# Mutations in a minibinder against a c-type cytochrome

The target is a c-type cytochrome from Thermus tengchongensis.

Target sequence: MKWFLVAGTLLALSWSLAQGEAIYQSRCAVCHGAKGEGHPGVYPPLAGSLGRLLALEEARAYLVWVTTYGLSGPIRSGGVEYNGVMLAYPGLSVAERADLLNHLLALNAGYLPGGFRRFTPEEVQGFVKDKKTPAELRRLREMLVAKLQQKGLPVP

Starting binder sequence: QKFYLFSAALAESFLEQYGEEMGAKFAKFLKEQLFRLFSPKNGEVSDEDFRRFNRDLLEFLEEQ

Co-folded model of the target and the binder:
């Protein structure tokens, strides 16, 4: 393999990592904090909470959908209730959304059982074809939490 | 500083989600509510001010 190809791959990876962080900081961090810490009683955390949800494979679809279509109504996280609207970004490309989601995985690196599998644009494309409402996604979150409880796993 | 970042993030999300017609209604709501939230009378924005904003946003969207 020519060393130009190695250098090009490293530059592309660096761009992807930088894009995920840039999208998070510009769109998400103002509410959820620079490290996903949230704001108790105001905006739920993403660090820890998403890592616990991701113990379930089904939570990967949930993350693609909620970042695409939003979430509304009451949820509980860390024993605290949050009741409002998370507006979404349906306009992100599948590559941009994968980059954002991989940044969310990075914010949860210490919380993911057995490590984490990165999102790919192909996986994102596969899920975003299914349109969801914010209310449907709140109910899906409730089902995922119930499944964690049934398995005796930590909840978000 | 926080006003600009907060308003930009919400407005961009809303326009992408709802298009220009509903975006104009949302921009009017956002301008009015963010001005109250970050007004000089309200120096630092409290957690309760943010929770009230979140509730008012939910009610605004439910009325549309």
């Amino acid at each position: 393999m020519k060393w130009f190809l190695v250098a090009g791959t490293l530059l592309a990876l660096s761009w992807s990592l930088a894009q995920g962080e840039a999208i998070y900081q510009s769109r998400c961090a103002v509410c959820h904090g620079a490290k996903g810490e949230g704001h108790p009683g105001v905006y739920p955390p993403l660090a820890g909470s998403l890592g616990r949800l991701l113990a379930l494979e089904e939570a990967r679809a949930y993350l693609v959908w909620v970042t695409t279509y939003g979430l509304s109504g009451p949820i509980r996280s860390g024993g605290v209730e949050y009741n409002g609207v998370m507006l979404a970004y349906p306009g992100l490309s599948v590559a941009e959304r994968a980059d954002l989601l991989n940044h969310l995985l990075a914010l949860n690196a210490g919380y993911l059982p057995g490590g984490f599998r990165r999102f790919t644009p192909e996986e994102v494309q596969g899920f975003v074809k299914d349109k969801k409402t914010p209310a449907e996604l709140r109910r899906l979150r409730e089902m995922l939490v119930a499944k964690l409880q049934q398995k005796g796993l930590p909840v978000p | 500083q926080k006003f600009y970042l907060f308003s930009a993030a919400l407005a961009e999300s809303f326009l992408e989600q709802y298009g220009e017609e509903m975006g104009a209604k949302f921009a009017k709501f956002l301008k009015e509510q963010l001005f109250r939230l970050f007004s000089p009378k309200n120096g630092e924005v409290s957690d309760e001010d943010f929770r009230r904003f979140n509730r008012d946003l939910l009610e605004f969207l439910e009325e549309q």

All structures and binding effects described here are computed predictions, not measurements.

## A9->I + S13->M + L37->I

The A9->I + S13->M + L37->I mutant ranks higher than the starting binder and becomes the parent sequence. The starting binder cannot be placed reliably on the target, whereas in the mutant's helix 1, I9 rests against target V30 and M13 against target R27 and Y89. These larger side chains probably supply nonpolar surface that alanine and serine lack. Binder I37, in helix 2, makes no consistent target contact, although its contribution cannot be separated from theirs.

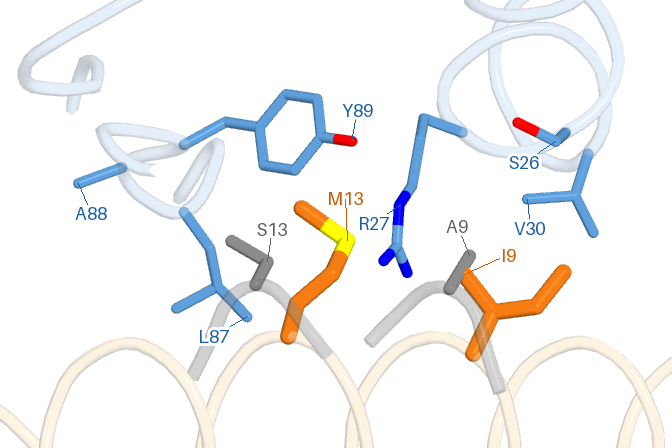
S13->M and A9->I near target R27, V30 and Y89, with old side chains gray, new ones orange and target residues blue. Here and below, any dashes link polar atoms that lie close in one sampled model; the text goes by what most predictions agree on, which may be fewer bonds.

## N54->H

N54->H is strongly disfavored by the calculation and is discarded. In the parent sequence, N54 of helix 3 hydrogen-bonds to the backbone of target V42 and to target Y43, against which it also packs. With histidine, no reliable binding arrangement emerges. Histidine can also form hydrogen bonds, but its bulkier ring may not reproduce the geometry of the amide.

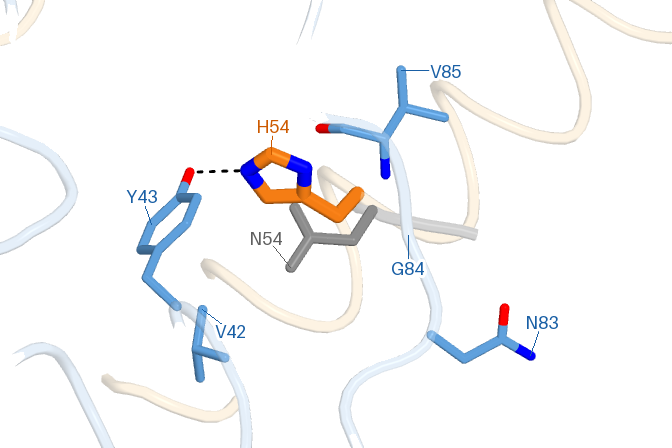
N54->H beside target V42, Y43 and N83.

## E12->D

E12->D leaves predicted binding about the same, and the parent sequence keeps E12. This helix 1 glutamate lies against target R27 and forms a salt bridge with it. The shorter aspartate retains the salt bridge without the packing, which suggests that the packing adds little.

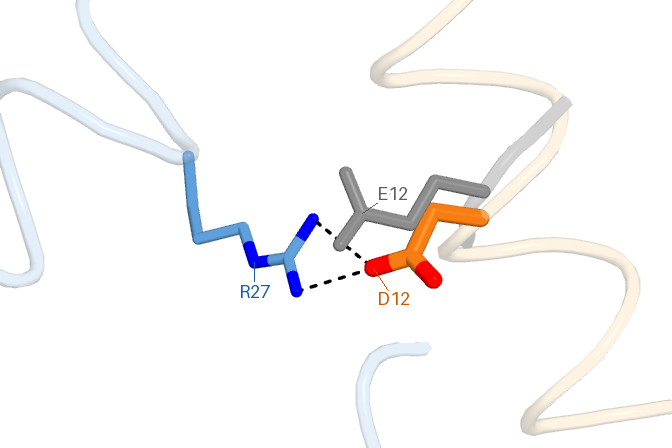
E12->D beside target R27.

## L57->M + L58->V

The L57->M + L58->V mutant is predicted to bind more tightly, and both mutations are carried forward. In helix 3, L57 contacts target V85, while the longer, flexible methionine also reaches target L87. V58 keeps leucine's contact with target G84 and adds V85. Elsewhere, binder M13 gains target L87, binder Q17 hydrogen-bonds to the backbone of target Y69, and binder F50 loses target Y43. Fuller coverage of the target's nonpolar V85 and L87 may explain the joint gain.

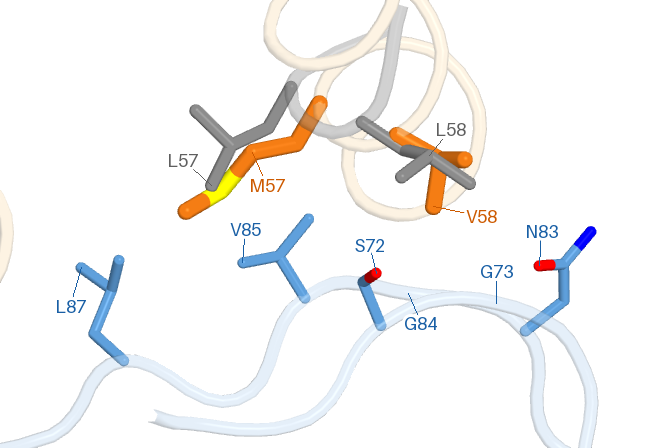
L57->M and L58->V near target G84, V85 and L87.

## D47->E + N54->S

With D47->E + N54->S, the design is much less likely to bind, by the model, and neither mutation is kept. Binder D47 hydrogen-bonds to target H39 and lies against H39 and V42, while binder N54 bonds to target V42 and Y43. The mutant has no dependable placement. Lengthening one polar side chain and shortening the other could misalign these bonds, but either change might dominate.

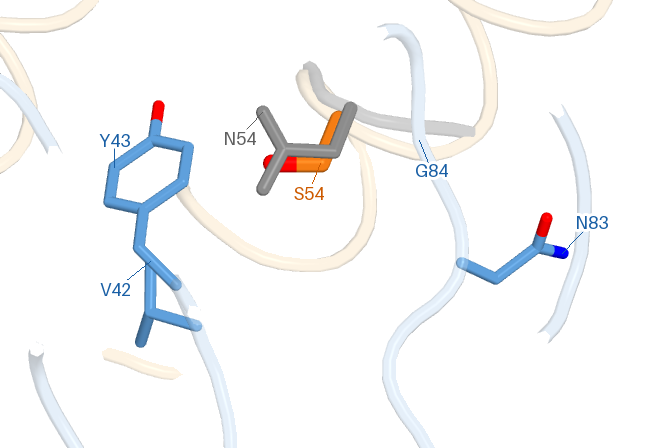
N54->S overlaid on the parent pose, near target V42 and Y43.

## Y18->A

Y18->A is predicted to impair binding, so tyrosine stays. In helix 1, Y18 only grazes target L87 and P134, and alanine makes no lasting contact. The bond from binder Q17 to the target Y69 backbone also disappears, as does the contact of binder M57 with target L87. The ring may therefore help position nearby interface residues.

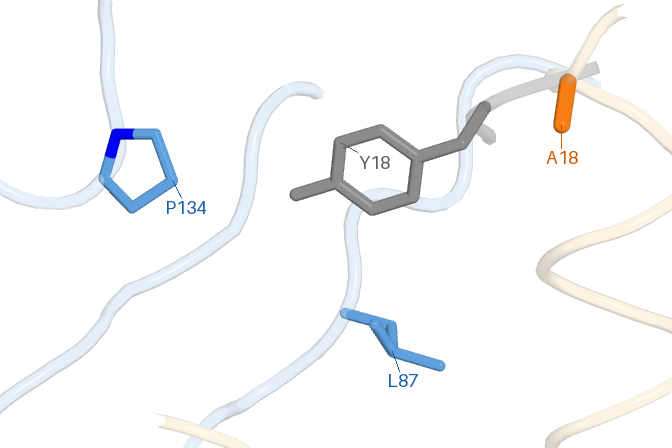
Y18->A near target L87 and P134.

## F6->I

The calculation favors F6->I, which joins the parent sequence. Phenylalanine in helix 1 contacts target V30 and C31; isoleucine keeps these and adds target Y43. Binder L5 gains target V30 and binder R55 gains target N83, although binder M57 loses target L87. A compact, branched side chain seems to fit this patch better than a flat ring.

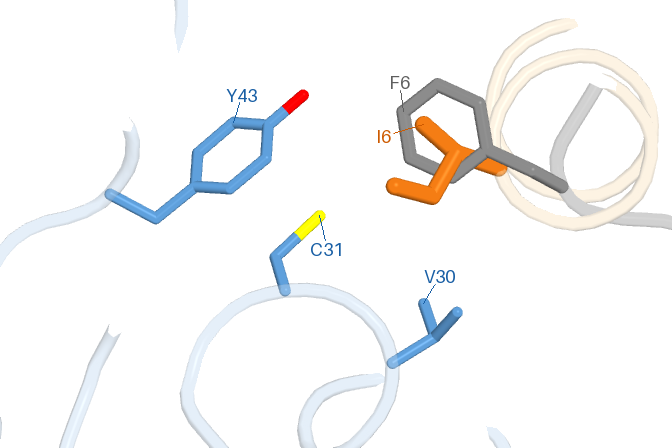
F6->I beside target V30, C31 and Y43.

## E16->I + D47->N

The E16->I + D47->N mutant ranks lower and is set aside. Isoleucine exchanges the salt bridge between binder E16 and target R27 for packing against target P90. N47 still hydrogen-bonds to target H39 and touches target V42, but no longer packs against H39. Removing either negative charge could be responsible, and a new contact between binder K2 and target V30 does not appear to compensate.

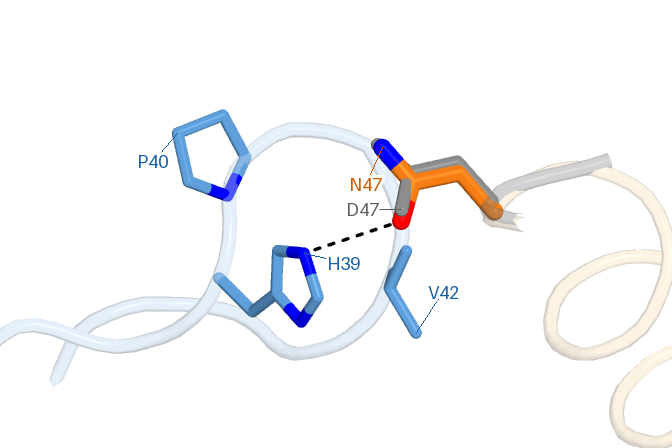
D47->N beside target H39, P40 and V42.

## L10->E

The L10->E mutant is predicted to bind more weakly, and leucine is retained. Both side chains contact target L87, but glutamate puts a charge against a nonpolar residue, where shedding water is probably costly. Although binder M57 regains target L87, binder E16 loses its salt bridge to target R27, and binder N54 loses its hydrogen bond and packing with target Y43.

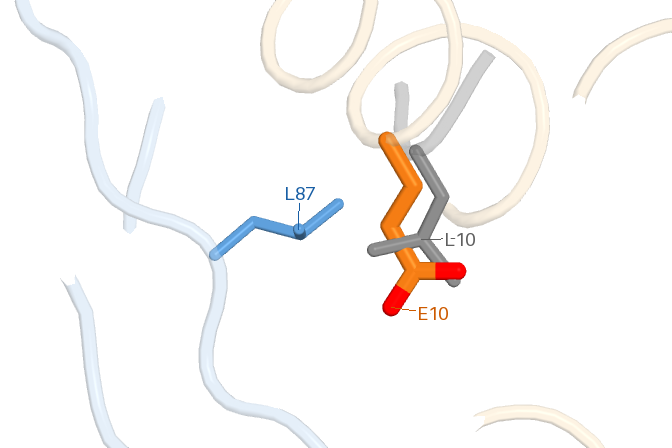
L10->E beside target L87.

## L10->H + F14->L + E16->N

L10->H + F14->L + E16->N is disfavored by the calculation, leaving the parent sequence unchanged. Binder positions 10 and 14 still contact target L87, and binder K2 gains target V30. N16, however, lacks the salt bridge to target R27 and merely brushes target P90. The lost charge pair, the more polar H10 and the smaller L14 are all possible causes.

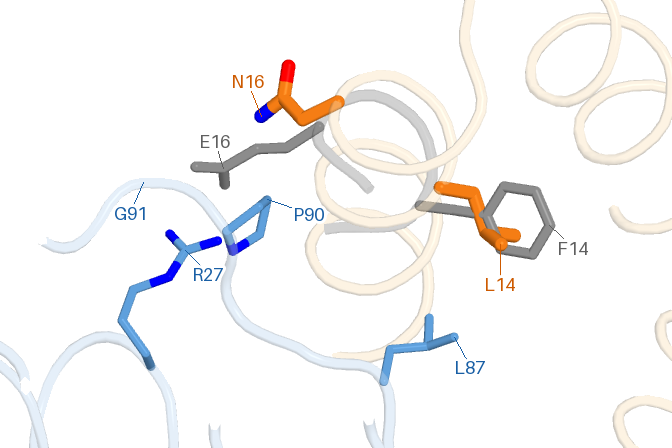
E16->N and F14->L near target R27, L87 and P90.

## Y18->L + D47->N

Y18->L + D47->N ranks far lower and is not kept. L18 loses tyrosine's light touch on target L87, and N47 contacts target V42 without bonding to target H39. Binder K2 bonds to H39 instead, while binder R55 loses target N83. The result agrees with the earlier mutants at binder positions 18 and 47, but does not show how the cost is divided.

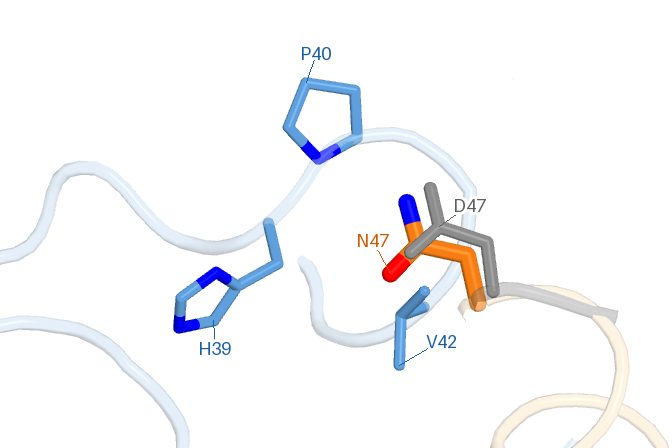
D47->N near target H39, P40 and V42.

## I6->K + M13->S

I6->K + M13->S is predicted to impair binding severely, and both mutations are dropped. Lysine keeps isoleucine's contact with target V30 but loses C31 and Y43. Serine gives up methionine's contacts with target L87 and Y89, and binder R55 loses target N83. Charged or small polar side chains here probably strip helix 1 of much of its hydrophobic fit.

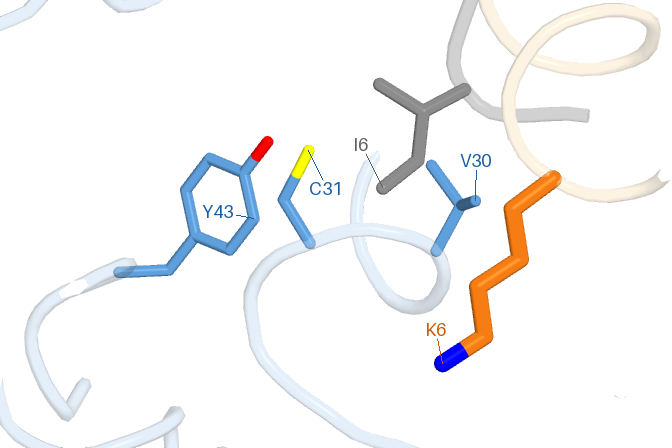
I6->K beside target V30, C31 and Y43.

## N54->L + V58->Y + L61->V

By the model, the N54->L + V58->Y + L61->V mutant is far less likely to bind, so the parent sequence stands. In the parent, V58 sits against target G73, G84 and V85, and L61 against target V85; the mutant cannot be positioned with confidence. Leucine cannot make the side-chain hydrogen bonds of N54 to target V42 and Y43, and tyrosine may be too large to lie against the target's glycines. Neither explanation is tested alone.

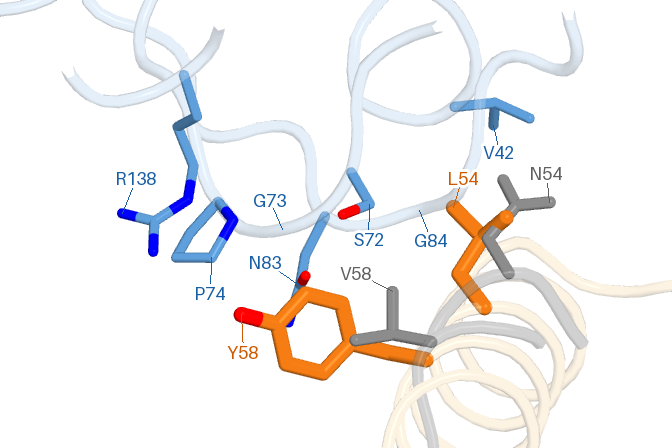
V58->Y and N54->L overlaid on the parent pose, near target V42, G73 and G84.

## F14->M + F50->Y

F14->M + F50->Y is predicted to improve binding and is carried forward. Binder position 14 contacts target L87, and binder position 50 contacts target V42, both before and after, so the contacts do not explain the gain. Methionine's flexibility or tyrosine's hydroxyl could contribute.

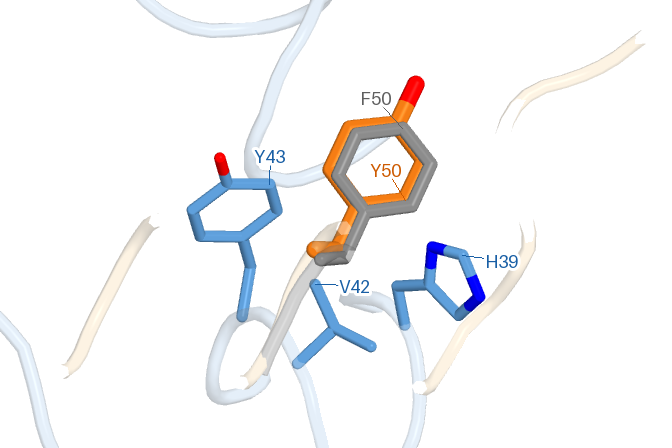
F50->Y near target H39, V42 and Y43.

## I6->V + R55->T

The I6->V + R55->T mutant is predicted to bind more weakly and is discarded. Valine, one carbon smaller than isoleucine, retains target V30 and C31 but misses Y43, and binder L5 loses target V30. T55 settles against target N83, which arginine only skims, and binder K2 gains a hydrogen bond to target H39. The poorer packing around binder position 6 may outweigh these additions.

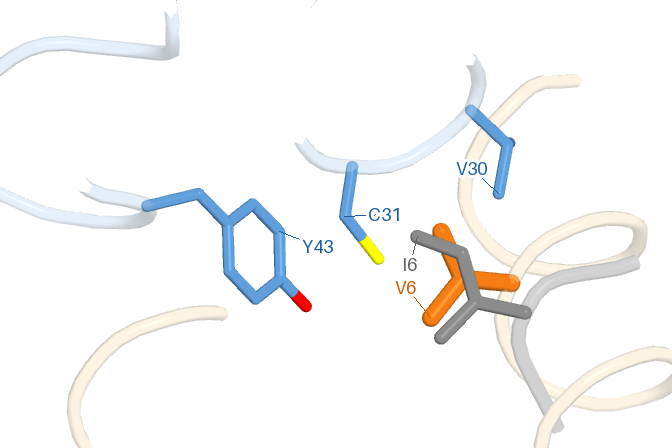
I6->V beside target V30, C31 and Y43.

## L10->I + L61->V

The calculation disfavors L10->I + L61->V, and both leucines stay. I10 still meets target L87 and V61 still meets target V85, but binder M13 loses target A88 and binder Q17 loses its bond to the target Y69 backbone. Side chains that branch next to the backbone suit helices less well than leucine and may shift neighboring residues.

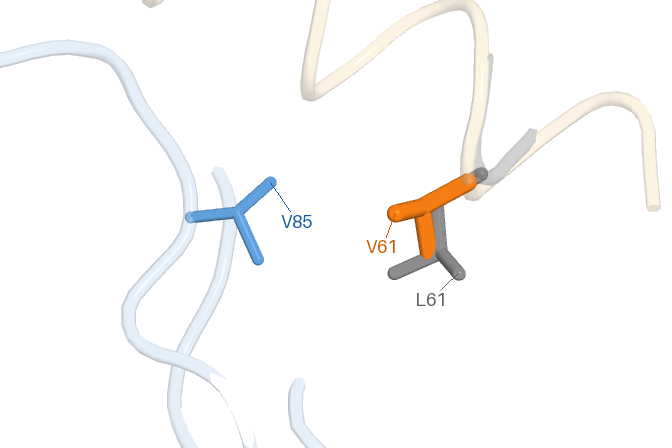
L61->V beside target V85.

## E16->F + M57->I

E16->F + M57->I ranks far below the parent sequence and is not adopted. In this parent, E16 only lightly touches target Y89, P90 and G91, whereas phenylalanine lies against P90 and G91. Binder Q17 loses both target P90 and its bond to the target Y69 backbone, perhaps displaced by the ring. I57 keeps target V85 but lacks methionine's reach to L87, which may add to the penalty.

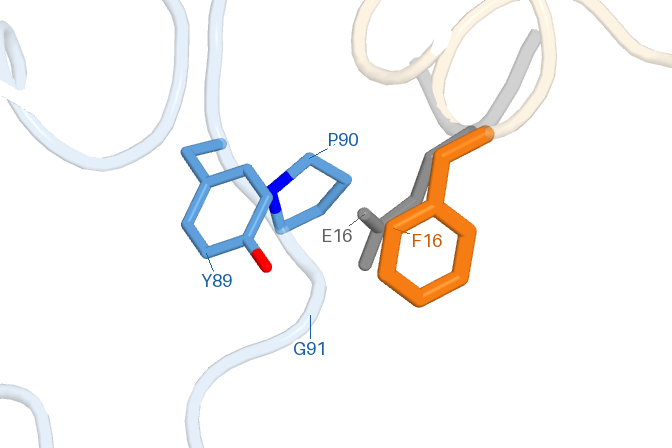
E16->F near target Y89, P90 and G91.

## Q17->E

Q17->E is predicted to weaken binding, and glutamine is retained. Both side chains contact target P90, but only glutamine hydrogen-bonds to the backbone of target Y69 and A88. Glutamate has nearly the same shape but no amide to donate hydrogen bonds to backbone carbonyls, which probably explains the loss.

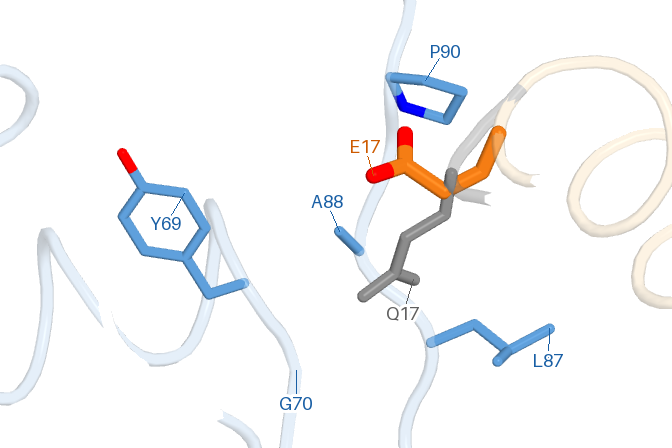
Q17->E near target Y69, A88 and P90.

## The final design and what the predictions favor

The best design arises from F14->M + F50->Y and ranks far higher than the starting binder, with a confidently predicted interface. In full, it carries F6->I + A9->I + S13->M + F14->M + L37->I + F50->Y + L57->M + L58->V.

Final binder sequence: QKFYLISAILAEMMLEQYGEEMGAKFAKFLKEQLFRIFSPKNGEVSDEDYRRFNRDMVEFLEEQ

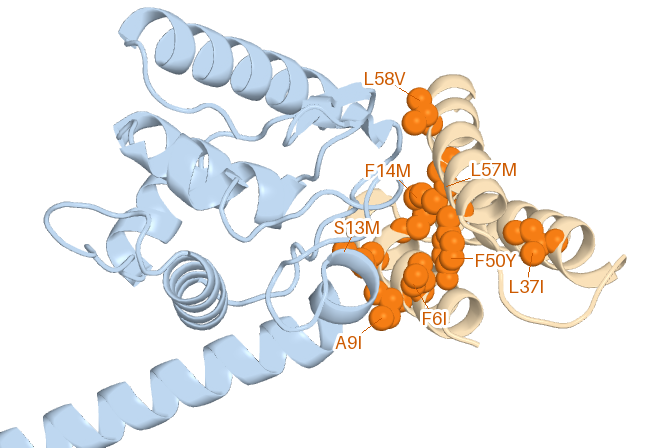
The final complex, with the target pale blue, the binder pale orange and side chains that differ from the start shown as orange spheres.

The predictions favor a binder whose helices 1 and 3 cover the target's nonpolar surface with closely fitted hydrophobic side chains. Binder L5, I6 and I9 surround target V30, and of the residues tried at position 6, only isoleucine also reaches target Y43. Binder L10, M13, M14 and M57 gather around target L87, binder M57, V58 and L61 cover target V85, and binder Y50 rests on target V42.

The favored polar residues have specific partners: the binder's Q17 amide bonds to the target Y69 and A88 backbone, its N54 amide to the target V42 backbone and Y43, and its D47 carboxylate to target H39. Tyrosine is preferred at binder position 18 despite little direct contact.

Single mutations argue against glutamate at binder positions 10 and 17, alanine at 18 and histidine at 54; every mutant that replaces N54 ranks far lower. With less certainty, because they occur only in combinations, the predictions also disfavor replacing D47, placing lysine or valine at 6 or serine at 13, and introducing aromatic rings at 16 or 58.